# Designing a minibinder against a response regulatory domain-containing protein

The target is a response regulatory domain-containing protein.

Target sequence: MSLLILVVDDEPDVELLFKQQFRHDLRAGRFGMEFARSASAALKRIADSGDVTLILILSDVNMPGMSGLELVPKARSIRPDVPVIVITAYGDPDTRRRAMECGAEALLTKPIDFIALREEINSRVGRAT

Starting minibinder: PSFFARLEELVKDFPEREQDAYFNVFNEISGNKELKRALLRAVRPLREEYRARGGAAADAADQ

This is the structural model for those sequences.
């Protein structure tokens, strides 16, 4: 059973940074990561996710076209069992409220606390295996 | 190449703990292109000094 985390962010350095931060987990095969550069690419991957166990979607809020906040309800419509966590440079109360209203599991602010994020992912991996 | 890719190339021969420290700094300054440029400028001479002292072989000898 292949466990997958989908990361949605239009910034190319995000893929490189995440792969570096989780390099040991990825090499060990504890879970996989895939990256989408837009919300629409992410929705296509979510719809075609029957080949893996999708355990978490991480999405930046600010993206060209469809925002991460617009992505949340659409992703949950396709896969209501998969939590969506949004990531933003701005953790102001209005953004947090809108994220929760859209159905996000949580909101994280940049710079990302990768120690905390790794613990969150490991907990979900433990539940899925 | 992106800022991260340029940093990764500059630090690839450093001990893993030092590489991780540079990547953590990169994360902390995310969204700030000027600080990313300054980081790359600062690391380049440090790579040259590391290479001059024998690099990984010198680090292994210190263990």
């Amino acid at each position: 059973m292949s466990l997958l985390i989908l990361v949605v962010d239009d910034e190319p350095d995000v893929e490189l940074l995440f792969k570096q931060q989780f390099r040991h987990d990825l090499r060990a095969g504890r879970f996989g990561m895939e990256f989408a550069r837009s919300a629409s690419a992410a929705l296509k991957r979510i719809a075609d996710s029957g080949d893996v166990t999708l355990i978490l979607i991480l999405s930046d809020v600010n993206m060209p076209g469809m925002s991460g906040l617009e992505l949340v309800p659409k992703a949950r419509s396709i896969r209501p069992d998969v939590p969506v966590i949004v990531i933003t440079a701005y953790g102001d109360p209005d953004t947090r409220r809108r994220a929760m209203e859209c159905g996000a599991e949580a909101l994280l602010t940049k710079p990302i606390d990768f120690i905390a994020l790794r613990e969150e992912i490991n907990s979900r991996v433990g539940r899925a295996t | 190449p992106s800022f991260f890719a340029r940093l990764e190339e500059l630090v690839k021969d450093f001990p893993e703990r030092e590489q991780d420290a540079y990547f953590n700094v990169f994360n902390e300054i995310s969204g700030n292109k000027e600080l990313k440029r300054a980081l790359l400028r600062a690391v380049r001479p440090l790579r040259e000094e590391y290479r001059a002292r024998g690099g990984a072989a010198a680090d292994a000898a210190d263990q």

All structures and binding effects described here are computed, and none is measured experimentally.

## The binder's first two helices and nearby loops

The first candidate, F23Y+A58P, is predicted to bind much more weakly than the starting design, which remains the current lead. Binder F23, in helix 2, originally rests against target Q20, while loop residue A58 has no lasting target contact. The candidate cannot be placed reliably, so the effects of the added hydroxyl and the rigid proline stay unresolved.

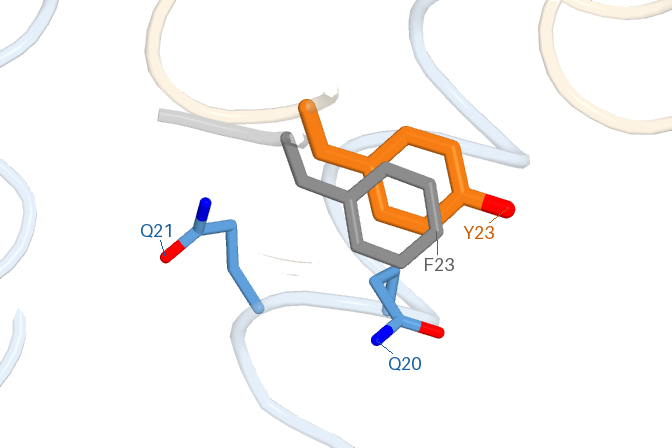
Binder mutation F23Y with target Q20 and Q21, showing the old side chain in gray, the new one in orange and target residues in blue. Dashes in these pictures mark polar contacts in a single prediction; a bond that most other predictions lack is treated as absent in the text.

With S2N+F4E+N27V, predicted affinity falls sharply. In the current lead, loop residue S2 and the backbone of F4 hydrogen-bond to target D13, and the F4 ring, in helix 1, covers target D13, L16, L17 and Q20. Binder N27 hydrogen-bonds to the backbone of target I112. No dependable complex emerges. Glutamate may be unwelcome beside an acid and two leucines, and valine's side chain cannot hydrogen-bond.

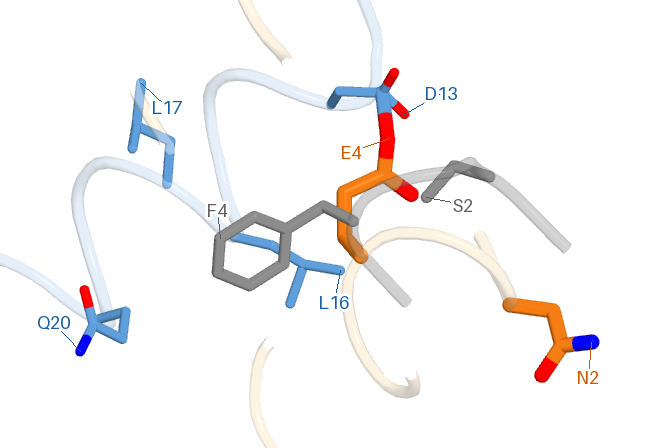
Binder F4E and S2N with target D13, L16, L17 and Q20.

F23N+K36N is predicted to be very harmful. It replaces the binder ring lying against target Q20 and a helix 3 lysine that grazes target D13. The new binding geometry is uncertain, but the loss of packing surface or of positive charge could contribute.

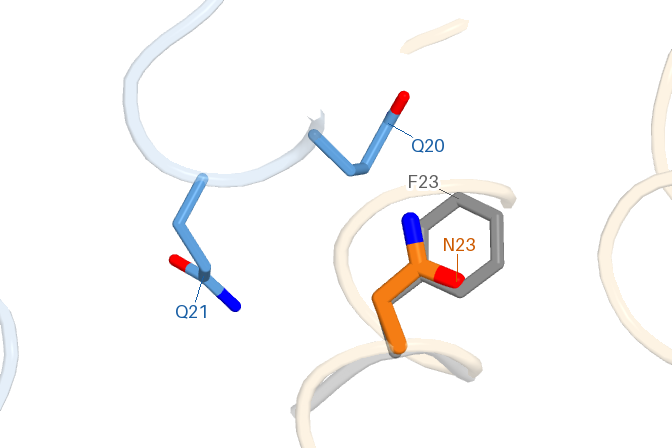
Binder F23N with target Q20 and Q21.

Predicted binding is far weaker for E16D+D20K+F23L. In helix 2 of the current lead, E16 and D20 both form salt bridges with target R23, and D20 also hydrogen-bonds to target Q20. The candidate has no well-defined placement. Plausibly, aspartate falls short of the arginine, lysine repels it, or leucine covers target Q20 less well than a ring does.

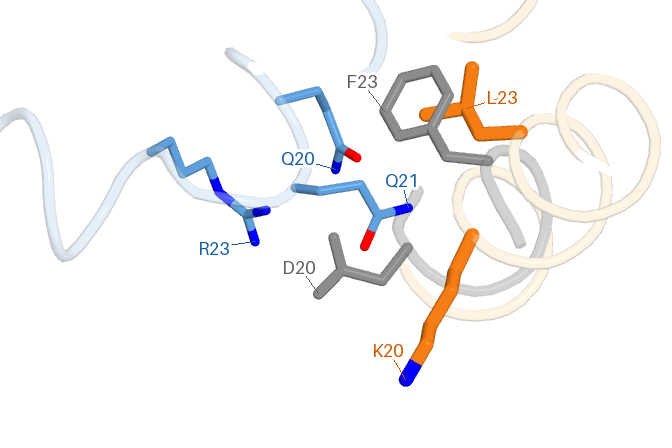
Binder F23L and D20K with target Q20, Q21 and R23.

For F23S+S30Y, predicted affinity decreases greatly. Binder position 23 trades packing against target Q20 for a hydrogen bond to target Q21. Loop position 30, previously just brushing target K110 and P111, now lies against target V14, L17, K110 and I112. Binder F26 also reaches target L17, and binder K36 forms salt bridges with target E11 and D13. These gains do not explain the outcome, though losing the ring at position 23 may outweigh them.

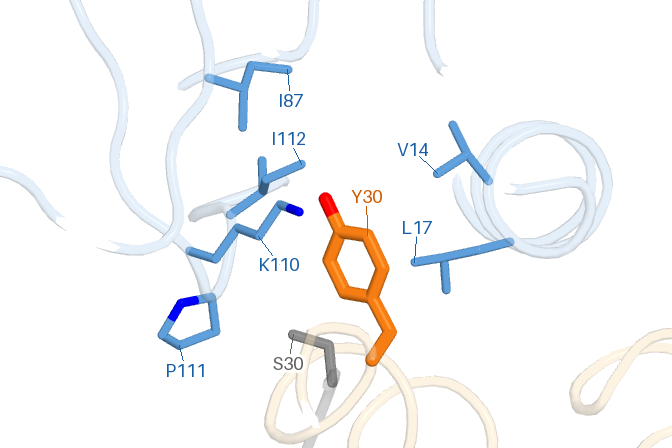
Binder S30Y with target V14, L17, I87, K110, P111 and I112.

E16P+N27Q+Y50L is predicted to bind far more weakly. The current lead's E16 pairs with target R23, and its N27, also in helix 2, fits against target L17 and F114 while bonding to the I112 backbone. Binder Y50, in helix 3, makes no stable contact. Without a reliable complex, the causes are conjectural: proline removes a charge and may disturb the helix, and glutamine may be too long for the asparagine's site.

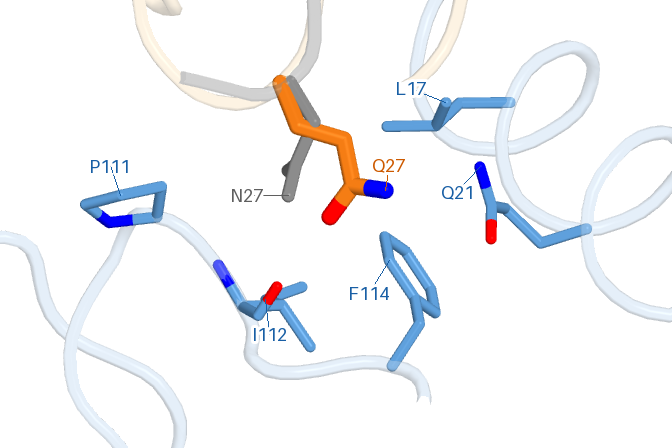
Binder N27Q, overlaid on the earlier design's pose, with target L17, Q21, P111, I112 and F114.

Predicted affinity falls steeply with D20E+N27R, and the binder's position becomes uncertain. Glutamate keeps the charge that pairs with target R23 but extends it farther. Arginine puts a long, charged side chain where a compact amide meets hydrophobic target L17 and F114. Either change could spoil the fit.

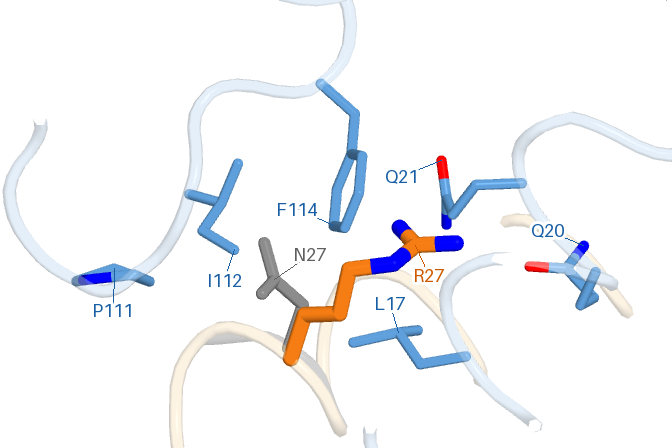
Binder N27R, overlaid on the earlier design's pose, with target L17, Q20, Q21, P111, I112 and F114.

F4Y+D20E is predicted to be strongly harmful, leaving the starting design as the current lead. Both mutations are conservative, yet no trustworthy arrangement results. The added hydroxyl may sit poorly near target L16 and L17, or the longer acid may misalign with target Q20 and R23.

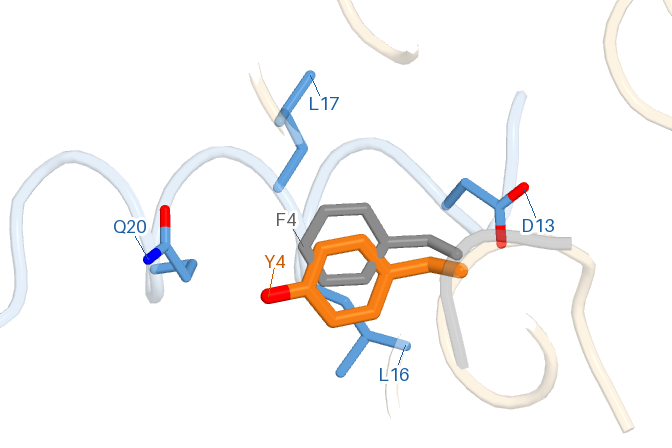
Binder F4Y with target D13, L16, L17 and Q20.

With F4M+E8I+F23Y, predicted affinity rises, and the candidate becomes the current lead. Binder M4 keeps the phenylalanine's contacts with target D13, L16, L17 and Q20. In helix 1, I8 meets target Q20 where E8 had no lasting contact, and binder Y23 still lies against that glutamine. Binder F3 gains a backbone hydrogen bond and K36 a salt bridge, both to target D13, while binder D20 loses its hydrogen bond to target Q20.

Flexible methionine and nonpolar isoleucine may seat helix 1 better, although no mutation can be credited alone. F23Y also appears in the first candidate, so its presence does not decide the outcome.

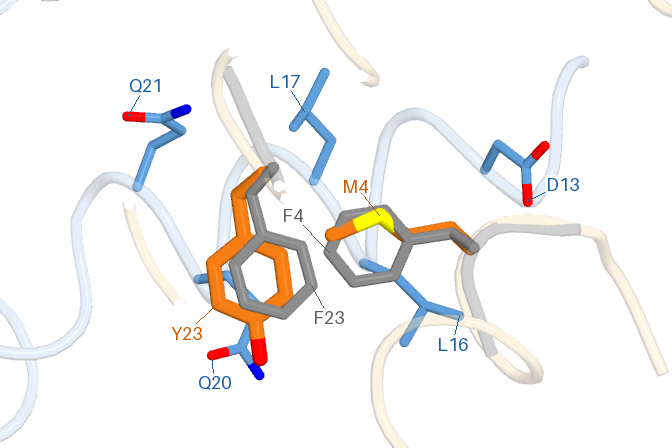
Binder F4M and F23Y with target D13, L16, L17, Q20 and Q21.

## Along the target helix from D13 to R23

F3K+I8N+N24Q makes predicted binding much weaker than that of the current lead. There, the F3 backbone bonds to target D13, I8 touches target Q20, and N24 in helix 2 hydrogen-bonds to target Q21. The new contacts cannot be assigned. Polar replacements may undermine helix 1 packing, and the longer amide may miss its partner.

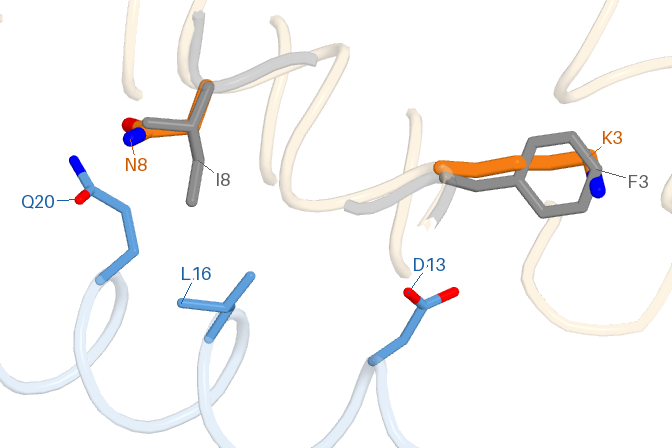
Binder F3K and I8N with target D13, L16 and Q20.

For M4S+S30Y, predicted affinity decreases sharply, and no clear binding mode appears. Serine is probably too small and polar to replace methionine over target L16 and L17. Binder S30 only skims target K110. Both candidates carrying S30Y also shrink a packing residue to serine, so the tyrosine's own effect is unknown.

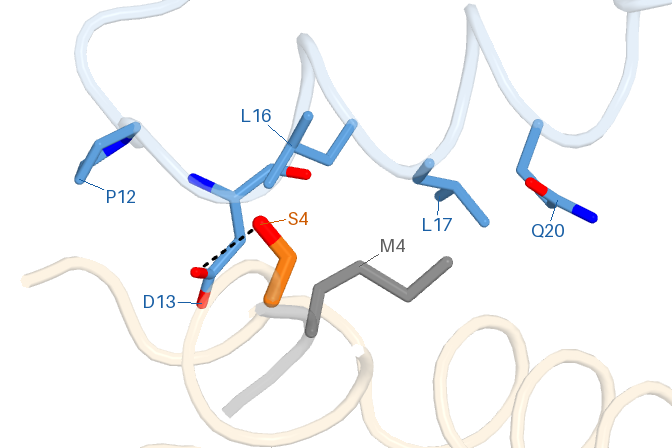
Binder M4S with target P12, D13, L16, L17 and Q20.

P1Q+D20E+Y23E is predicted to be highly harmful. The binder's terminal P1 has no persistent contact, whereas D20 pairs with target R23 and Y23 leans on target Q20. The resulting complex is poorly defined. Exchanging the ring for a charge is a plausible cause, though every candidate with D20E also fares badly.

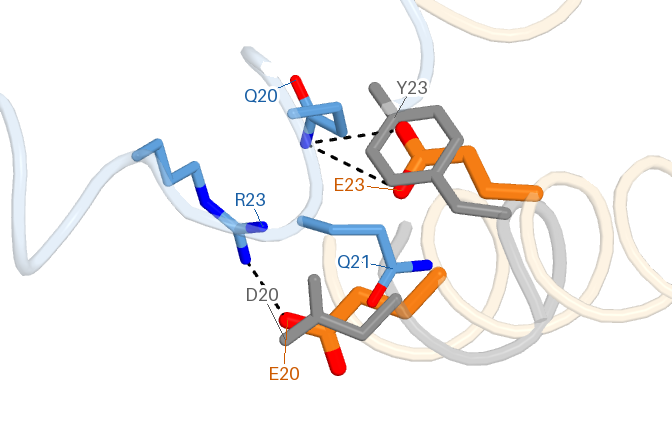
Binder Y23E and D20E with target Q20, Q21 and R23.

Predicted binding becomes far weaker with F3D+M4H. Both binder positions originally offer backbone hydrogen bonds to target D13 from the start of helix 1, a natural site for an acidic partner. The candidate finds no convincing placement. Aspartate might repel target D13, and polar histidine may suit the neighboring target leucines less well than methionine.

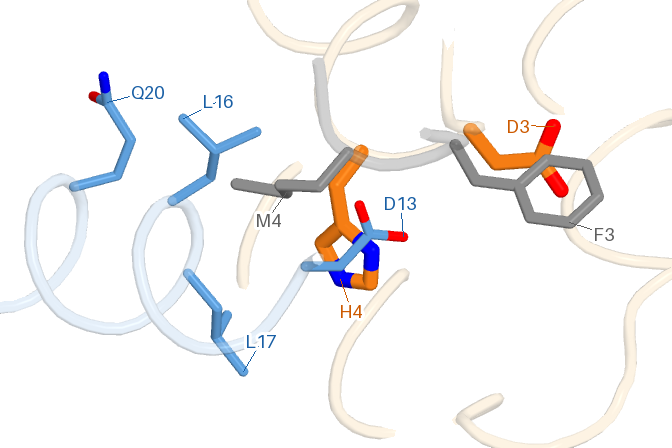
Binder M4H and F3D with target D13, L16, L17 and Q20.

S2Y+M4H+F26L is predicted to bind much more weakly. Each replaced binder residue meets target D13: S2 by a hydrogen bond, M4 by its backbone and by packing, and F26 by packing from helix 2. Reshaping these surroundings may dislodge the aspartate, but the modelled complex is too uncertain to show it.

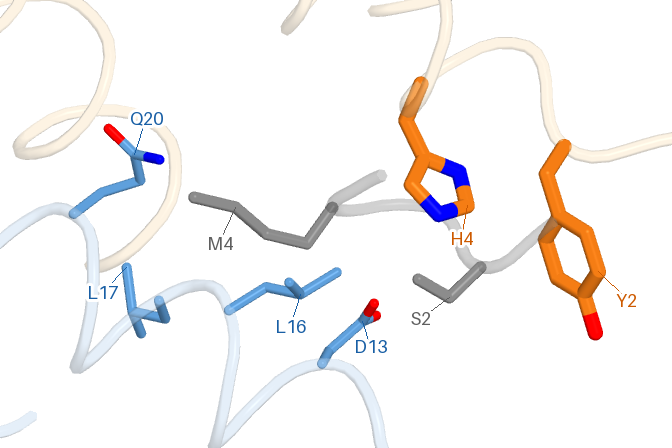
Binder M4H and S2Y, overlaid on the earlier design's pose, with target D13, L16, L17 and Q20.

With F3H+M4H+I8N, predicted affinity falls a long way. Three hydrophobic residues of helix 1, which together contact target D13, L16, L17 and Q20, become more polar, and the binder has no settled orientation. This fits a preference for a nonpolar helix face, although M4H is never tested alone.

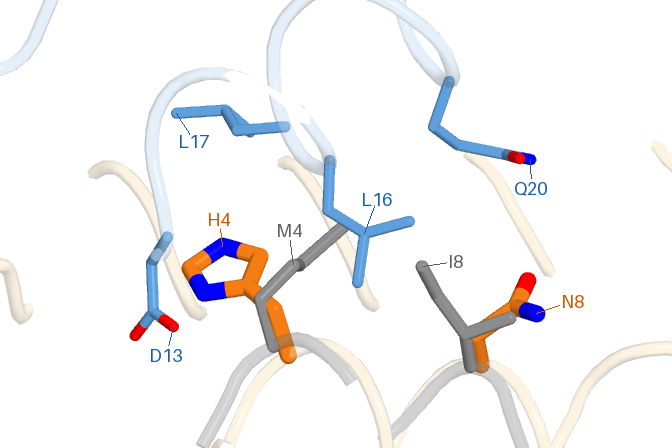
Binder M4H and I8N with target D13, L16, L17 and Q20.

## The target loop around P111 and the binder's periphery

N27S+E28F is predicted to be very harmful. Binder S27 still touches target L17 but lacks the asparagine's contact with target F114 and its hydrogen bond to the I112 backbone. In helix 2, F28 rests on target P111 as E28 does. Binder K36 gains a salt bridge to target E11, while binder F3 loses its bond to target D13. Serine appears too short for this site, though the new ring may also contribute.

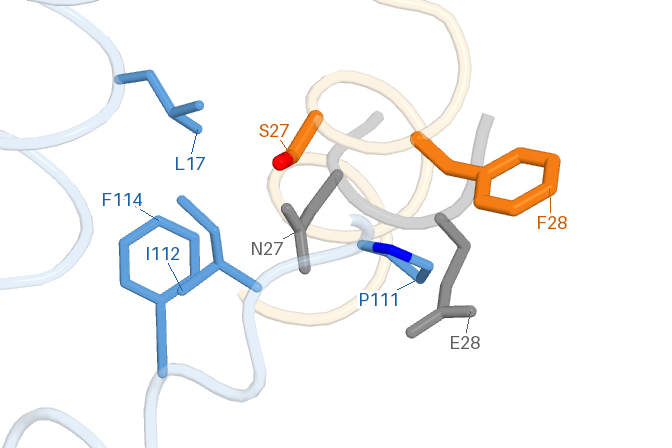
Binder N27S and E28F with target L17, P111, I112 and F114.

Predicted affinity decreases steeply for Y23Q+E28T. In the current lead, these positions lie against target Q20 and P111, respectively, but their new contacts cannot be established. Glutamine lacks the broad aromatic face, and short, branched threonine may reach the proline poorly or weaken the helix.

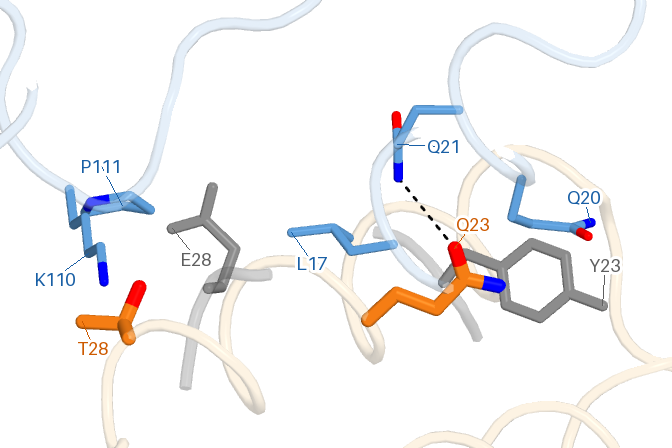
Binder Y23Q and E28T with target L17, Q20, Q21, K110 and P111.

S2T+A21Y is predicted to bind more tightly and becomes the current lead. Binder position 2 exchanges its hydrogen bond to target D13 for packing against target P12, plausibly through threonine's extra methyl group. Position 21, in helix 2, has no sustained target contact before or after. Binder I8 now also reaches target L16, and binder K36 adds a salt bridge to target E11. Either mutation could be responsible for this adjusted fit.

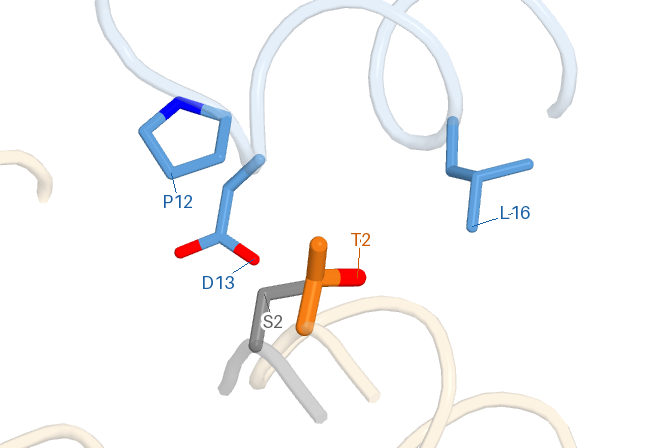
Binder S2T with target P12, D13 and L16.

With L35E+E48R+Y50F, predicted binding is weaker, so the current lead stands. None of these helix 3 positions holds a target contact in either design, and binder T2 gains a hydrogen bond to target D13. The contacts do not account for the decline, which might reflect changes within the binder's own fold.

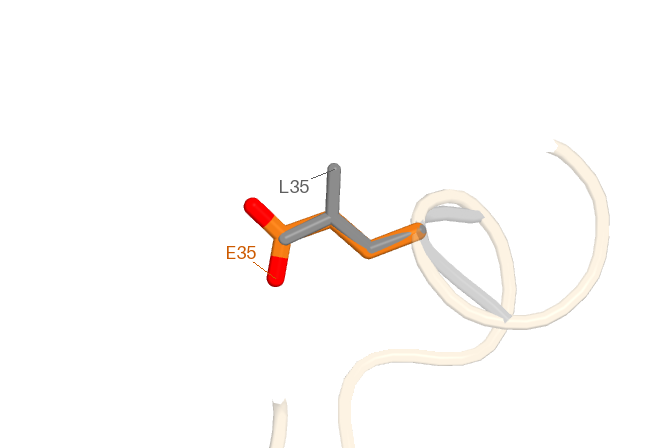
Binder L35E, with no target residue close enough to be drawn.

## The interface as a whole

The best design carries S2T+F4M+E8I+A21Y+F23Y, and its predicted binding is far stronger than that of the starting design.

Final sequence: PTFMARLIELVKDFPEREQDYYYNVFNEISGNKELKRALLRAVRPLREEYRARGGAAADAADQ

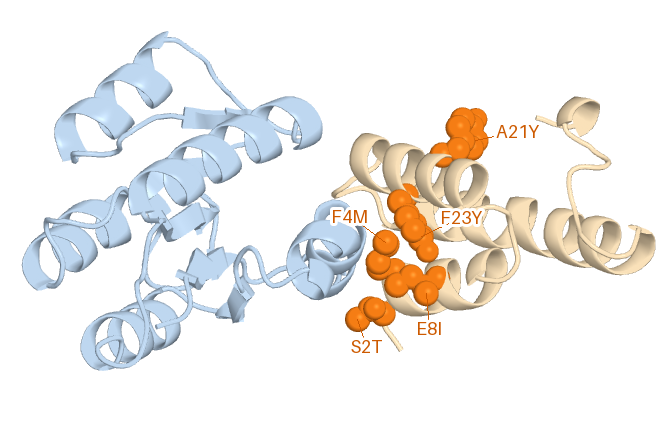
The final complex, with the target in pale blue, the binder in pale orange and side chains that differ from the start as orange spheres.

Because every candidate combines mutations, preferences at single positions are inferences. In helix 1, the predictions favor nonpolar side chains, with M4 over target L16 and L17 and I8 against target L16 and Q20. Target D13 is held by the backbone of binder F3 and M4, by the F26 ring, and by the positive charge of K36, which also pairs with target E11. A small residue at binder position 2, here threonine, fits beside target P12.

In helix 2, the predictions favor the acids E16 and D20 facing target R23, and an aromatic ring at position 23 against target Q20. Compact amides suit binder position 24, which bonds to target Q21, and position 27, which bonds to the target I112 backbone beside L17 and F114. Binder E28 is retained against target P111.

The changes to avoid, on these predictions, are polar or charged replacements on the hydrophobic face of helix 1, loss of the ring at position 23, and altered length or charge at positions 16, 20 and 27. Extra contacts elsewhere do not necessarily make up for disturbing these positions.